# Fitting a nanobody to the strands of a Tenacibaculum DUF6438 protein

A surface that mixes charged and hydrophobic side chains poses a double problem: a binder has to cover the nonpolar patches while leaving each nearby charge with a partner or access to water. The site on this DUF6438 domain-containing protein from Tenacibaculum, formed mostly by strands, was such a surface. All structures and binding outcomes described here were computed, and none was measured.

Target sequence: MKETPLLYYGKTPCMGKCPVFDMYVYNDGKVIYKGLQNVTLEGEHKFSLSKNQLQEIEDELKKVDFNIKNETIRDLPSTILKYNGKKLSVRNKEKIKDLVRLLEKIIE

Starting nanobody (VHH): QVQLVETGGGLVQPGGSLRLSCTASGFTSDYYSDHWVRQAPGKGLEWLSGIRGSGGETFYADSVKGRFTISRDNAKNTLYLQMNSLQPDDTAVYFCAKGHEMLGDLDFHYWGQGTQVTVSS

The two are predicted to dock like this:
């Protein structure tokens, strides 16, 4: 793939059995998911979003405050979001929960 | 428990070569992308090379292209970096890492402890 994704959504490891995965969402609605460790859906999987689904994700992205203090603590899991050159790393997903719901619905 | 351990660092004269190894243990997936990153004294992290988790496509920073070669032996759970034509500017601690594909950042999921490479007359 030559294109930069619109959005990266990932889960980092912890000391226990936390899910680890990478999800890449592209402008054309293509999604590449890599389930890496402690996940129900393992390996590489591809999905396609409708235009409406992609628009919902973009609308929720506009609400995200990328100035929230990034927290990455070794051995504790974080949720990582990267969009348009900006990065957010949080342990508490409350402020981005609607976006997270849309993204995780893709891999249900 | 997962672990990455780099070996093969050392002292070498300018123009010399070294091969670094990174042995992985405890990982249950081959879908991670593997990377080499270095940190020169007093400097930030510099991404050098990566190998894609699926398909094995390799990538290099312009600063090392043509001199360094990344490779991986999945049967031995070992990542390699062959470094040729070494110069004093290549002096650094070298880390291996496992994580996402190259997104222009170094937010990898796992890092080794690093191995020192020193290039000096």
């Amino acid at each position: 793939m030559k294109e930069t994704p619109l959005l990266y959504y990932g889960k980092t490891p912890c000391m226990g059995k936390c899910p680890v995965f990478d999800m890449y969402v592209y402008n054309d609605g293509k999604v590449i998911y890599k389930g890496l460790q402690n996940v129900t859906l393992e390996g590489e999987h591809k999905f396609s979003l409708s235009k409406n689904q992609l628009q919902e994700i973009e609308d929720e992205l506009k609400k995200v405050d990328f100035n929230i203090k990034n927290e990455t603590i070794r051995d504790l899991p974080s949720t990582i979001l990267k969009y348009n050159g900006k990065k957010l790393s949080v342990r508490n997903k409350e402020k981005i929960k609607d976006l997270v719901r849309l993204l995780e619905k893709i891999i249900e | 428990q997962v672990q990455l351990v780099e070996t093969g660092g050392g002292l070498v004269q300018p123009g010399g070569s070294l091969r670094l190894s990174c042995t992985a243990s405890g990982f249950t997936s081959d879908y991670y992308s593997d990377h080499w990153v270095r940190q020169a004294p007093g400097k930030g992290l510099e991404w050098l090379s990566g190998i894609r988790g699926s398909g094995g496509e390799t990538f290099y920073a312009d600063s090392v292209k043509g001199r360094f070669t990344i490779s991986r032996d999945n049967a031995k759970n070992t990542l390699y970096l062959q470094m040729n034509s070494l110069q004093p500017d290549d002096t650094a601690v070298y880390f291996c890492a496992k994580g996402h594909e190259m997104l222009g950042d170094l937010d990898f999921h796992y890092w080794g402890q690093g191995t020192q490479v020193t290039v000096s007359s």

Residues are numbered sequentially along each chain, not by an antibody scheme. Each mutant was made from the working design, the best sequence up to that point, and compared with it.

## CDR3 and CDR1 beside the target's V20 and L36

H109K, in the binder's CDR3, reduced predicted binding. The histidine had rested against the target's P13 and V20 and hydrogen-bonded to D22, whereas the mutant had no reliable pose. Lysine can pair with aspartate in principle, but its flexible chain was probably a poor replacement for a compact ring that both packed and bonded.

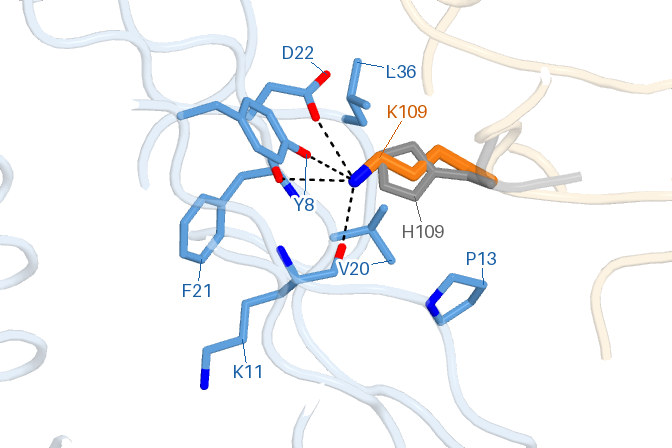
H109K is shown near target P13, V20 and D22, with the old side chain gray, the new one orange and target residues blue. In every panel, a dashed line is a polar contact in that particular model; the discussion ignores those that don't recur across predictions.

With S29Y in CDR1, predicted binding was essentially unchanged. Tyrosine kept the serine's contact with target L36, reached Q37 and E42, and hydrogen-bonded to E42. Meanwhile, binder Y31 lost its packing against target E44, which may have offset those additions. The starting sequence remained the working design.

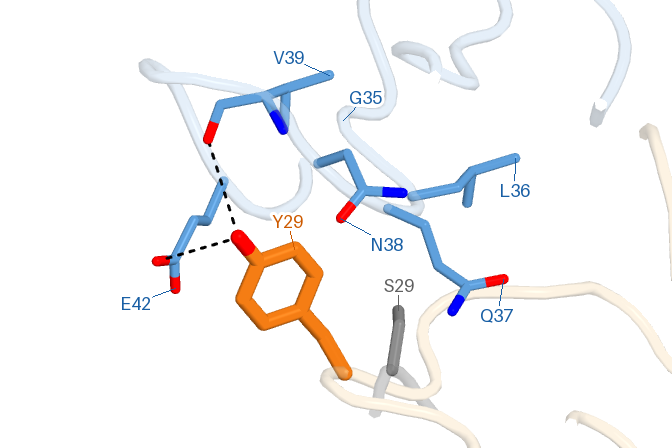
S29Y is shown with target L36, Q37 and E42.

## CDR2, CDR3 and the target's charged strands

The mutant combining D30S in CDR1 with R52S in CDR2 scored above the start and became the working design. Position 30 had no stable target contact in either form. R52 had grazed target M1, while S52 lay just within reach of K2 and K34, and binder E101 gained packing against target Y24. Removing a positive charge near these lysines plausibly helped, although neither substitution was tested alone.

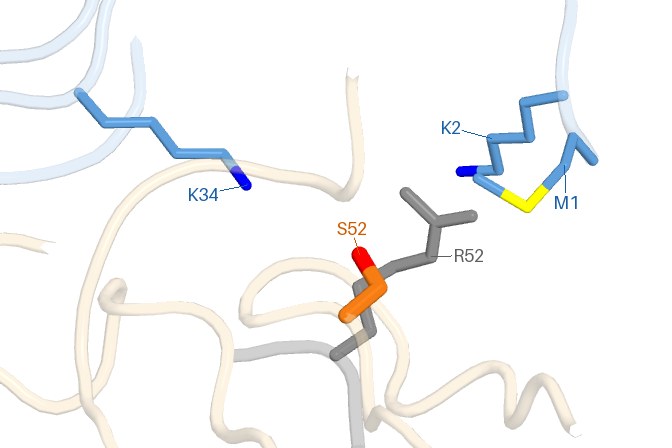
R52S is shown with target M1, K2 and K34.

Together, E101M and H109M in CDR3 greatly reduced predicted binding. E101 had formed a salt bridge with target K34 and met Y24 through packing and a backbone hydrogen bond, while H109 had bonded to target D22. Methionine can pack but cannot reproduce those polar side-chain interactions, which may be why the mutant could not be placed with confidence.

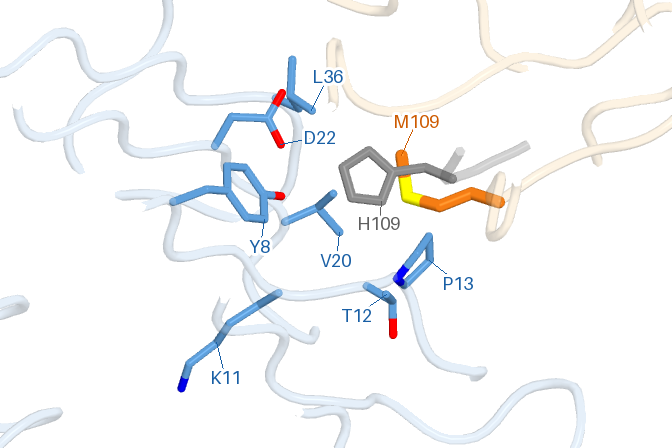
H109M is shown with target P13, V20 and D22.

G99N, also in CDR3, scored far below the working design. The glycine had only brushed target D22, so its contacts did not explain why the mutant lacked a dependable pose. The loop may have needed glycine's small size or its unusual backbone freedom.

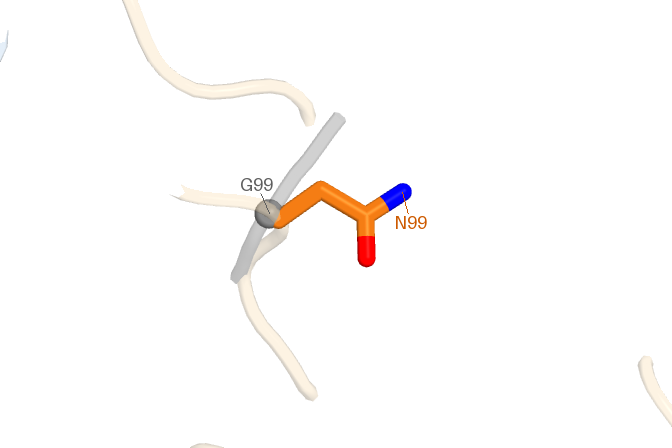
G99N is laid onto the earlier design's pose, with no target residue close enough to draw.

S54G in CDR2 improved predicted binding and was carried forward. The serine had hydrogen-bonded to target K34 and E44, whereas glycine made no lasting contact, and the interface rearranged. Binder S29 gained a hydrogen bond to the backbone of target L36, binder H35 packed against target M1, and binder E101 bonded backbone to backbone with target K2.

In exchange, binder Y31 and E101 lost their packing against target E44 and Y24, respectively, and binder H100 lost its bond to target K82. Glycine may have let the nanobody settle into a better overall fit, a reminder that a modelled hydrogen bond is not always worth keeping.

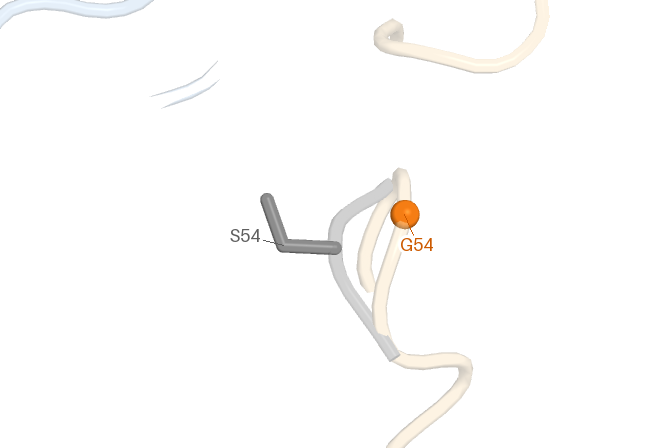
S54G is shown with the old binder laid onto the new pose and no target residue close enough to draw.

## The CDR1 tyrosines and the middle of CDR3

Pairing Y31K in CDR1 with L103D in CDR3 sharply reduced predicted binding. In the working design, Y31 lay against target L36, E42 and G43, while L103 touched target M1 and shared a backbone hydrogen bond with K2. No trustworthy pose emerged for the mutant. Each new charge had an opposite charge nearby, but that apparently did not make up for the loss of aromatic or aliphatic packing.

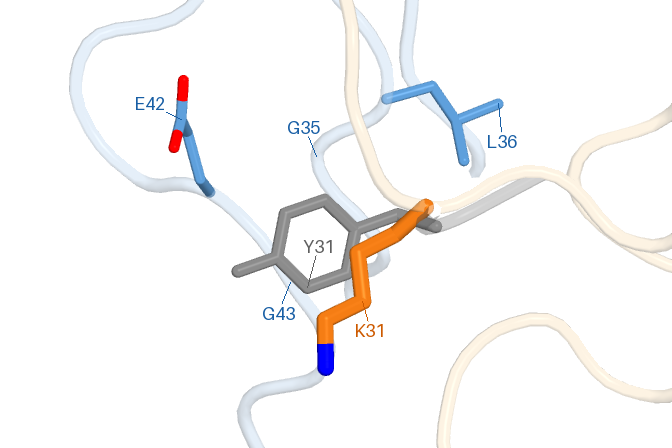
Y31K is laid onto the earlier design's pose beside target L36, E42 and G43.

Y31R with the CDR3 substitution Y110A scored far below the working design. Besides the Y31 ring, this mutant gave up a tyrosine that had covered target P13 and hydrogen-bonded to Q37, and its placement was uncertain. Lost ring contacts were a likely cause, though the cost could not be divided between the positions.

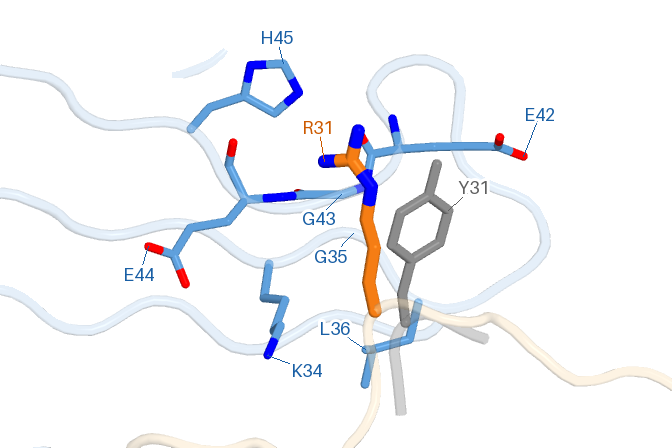
Y31R is laid onto the earlier design's pose near target L36, E42, G43 and E44.

Predicted binding was greatly reduced by E101W alone. This CDR3 glutamate had made salt bridges with target K2 and K34, packed against M1 and K2, and bonded to the K2 backbone. With tryptophan there was no convincing pose. A bulky neutral ring presumably suited the space between these lysines poorly, consistent with the earlier mutant that carried a neutral methionine here.

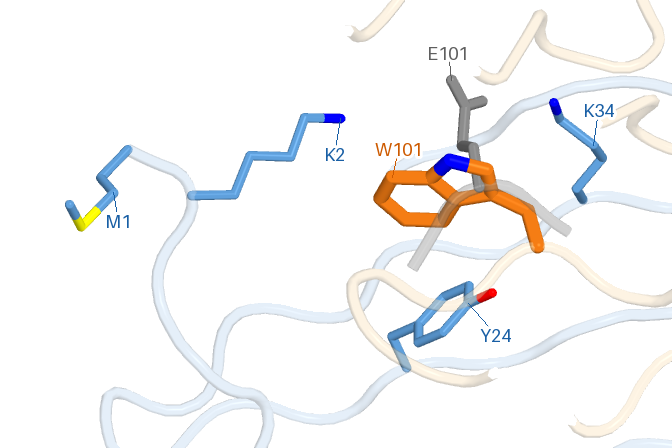
E101W is shown with target M1, K2, Y24 and K34.

The CDR1 pair T28W and Y32L scored far below the working design. T28 had only skimmed target Q37, but Y32 had hydrogen-bonded to it while lying against V20 and L36. Leucine kept the hydrophobic character without the ring or hydroxyl, and tryptophan added considerable bulk. Either could have accounted for the absence of a well-defined complex.

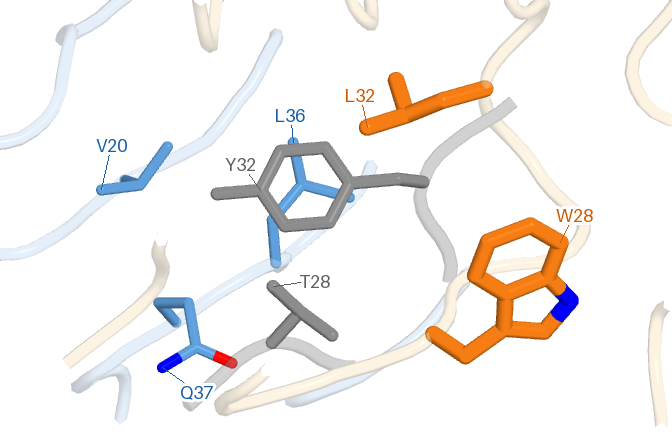
Y32L and T28W are shown with target V20, L36 and Q37.

When L103N and D105W were combined in CDR3, predicted binding was much reduced. D105 had packed against target K82 and formed a salt bridge with it, and L103 had contacted target M1 and K2. The mutant gave no reliable pose, perhaps because tryptophan removed the charge pairing, asparagine offered less nonpolar surface, or both.

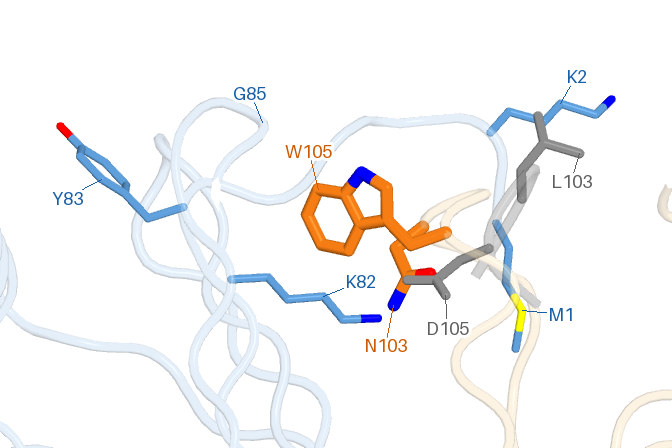
D105W and L103N are shown with target M1, K2 and K82.

S30D in CDR1, which restored the starting aspartate, and M102F in CDR3 together improved predicted binding, and both entered the working design. Position 30 still had no stable contact. M102 had packed against target P5, Y8 and Y24, yet F102 made no persistent contact, so the substituted residues' own contacts did not explain the gain.

Elsewhere, binder Y31 regained target E44, binder G53 made a backbone hydrogen bond to target K34, and binder F59 packed against target K2. The contacts that binder S29, H35 and E101 had acquired with S54G disappeared. An indirect effect on loop shape was possible, but neither substitution could be credited alone.

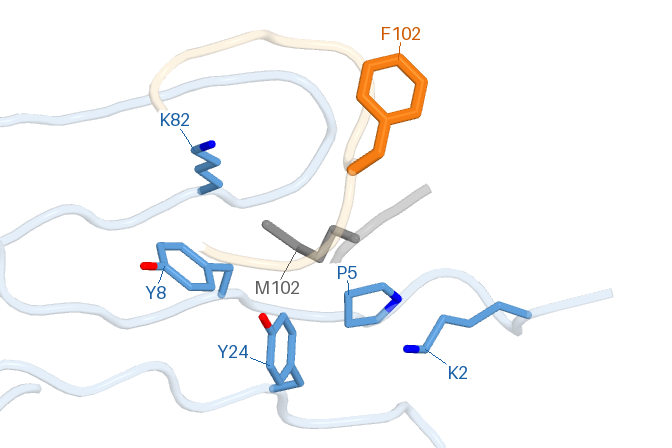
M102F is shown with target P5, Y8 and Y24.

## The loops around the target's P5, P13 and K2

The mutant carrying S29Y in CDR1 and L103F in CDR3 scored far below the new working design. S29 had touched target L36, and L103 had by then come to lie against target P5 and Y8. The mutant's pose was unresolved. Because S29Y had been neutral earlier, suspicion fell on the larger, more rigid phenylalanine, although that earlier test used a different background.

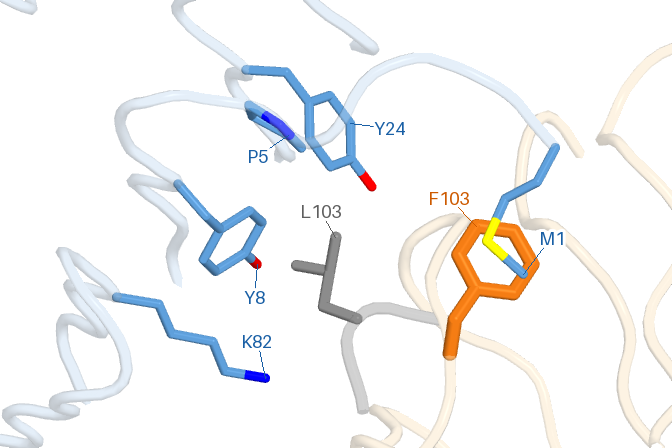
L103F is shown with target P5, Y8 and Y24.

S52D in CDR2 plus Y110F in CDR3 strongly reduced predicted binding. S52 had hydrogen-bonded to target K2, and Y110 had rested on target P13. These contacts did not readily explain the lack of a credible pose, since aspartate could pair with lysine and phenylalanine kept the ring. The geometry at 52 or the hydroxyl at 110 may have mattered.

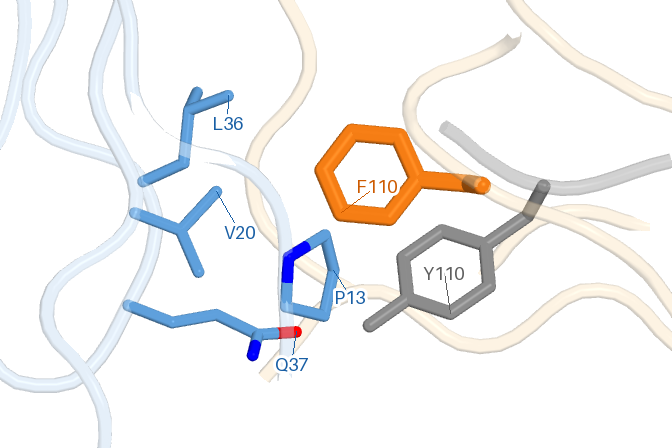
Y110F is shown with target P13, V20, L36 and Q37.

Combining Y32L in CDR1 with S52D left predicted binding far lower. Y32 had packed against target L36 and bonded to Q37, S52 had bonded to target K2, and no dependable arrangement replaced these contacts. Each substitution had already appeared in another poorly scoring pair, so both were suspect, but neither had been isolated.

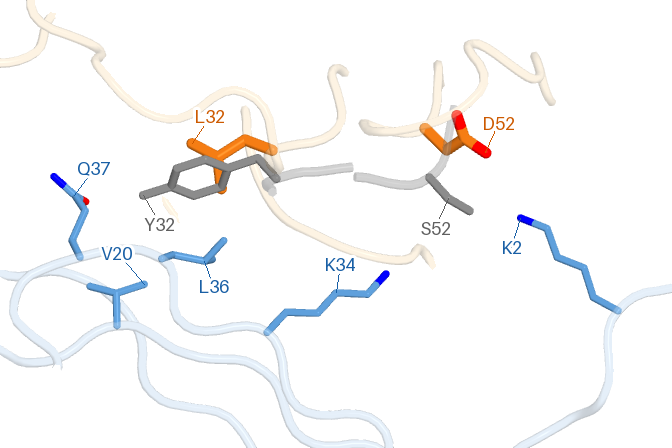
Y32L and S52D are shown with target K2, K34, L36 and Q37.

## The base of CDR3 at the target's D22

The adjacent substitutions G99L and H100Y scored far below the working design. G99 had made only glancing contact with target D22, while H100 had packed against Y8 and D22 and hydrogen-bonded to K82 on the target. The mutant could not be positioned reliably. As with G99N, a side chain at 99 may have disturbed the loop, though the larger ring at 100 could also have contributed.

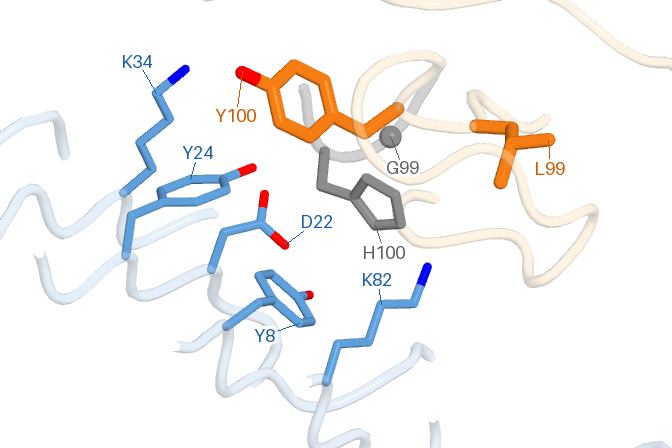
G99L and H100Y are shown with target Y8, D22 and K82.

## The whole interface

The best design carried R52S, S54G and M102F, with position 30 back at aspartate. It scored far above the start, and its interface was predicted with confidence.

Final nanobody: QVQLVETGGGLVQPGGSLRLSCTASGFTSDYYSDHWVRQAPGKGLEWLSGISGGGGETFYADSVKGRFTISRDNAKNTLYLQMNSLQPDDTAVYFCAKGHEFLGDLDFHYWGQGTQVTVSS

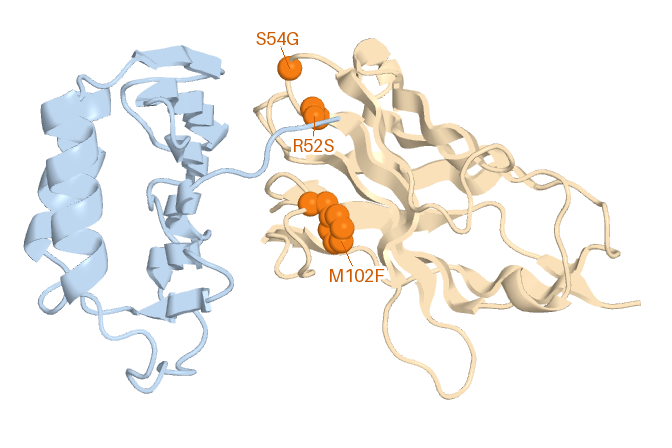
The final complex is shown with the target pale blue, the binder pale orange and the side chains that differ from the start as orange spheres.

The predictions favored an acidic CDR3 facing the target's lysines: E101 paired with K2 and K34, D105 with K82, and D107 with K82 and K87. Of these acids, only E101 was tested alone. Binder histidines supplied both packing and hydrogen bonds, with H100 bonding to target K82 and H109 to target D22.

Around these polar contacts, the favored binder placed L103 against target P5 and Y8, Y110 against P13, Y31 against G43 and E44, and Y32 against L36 and Q37. It had small residues at 52 and 54 and glycine at 99. Phenylalanine at 102 was accommodated without steady target contact.

The clearest things to avoid were lysine at 109, asparagine at 99 and tryptophan at 101. Paired substitutions also argued, less directly, against replacing the interface tyrosines, L103 or D105, and against aspartate at 52. Overall, the predictions favored keeping the existing charge pairs and ring contacts, with compact, uncharged residues where CDR2 approached the target's K2 and K34.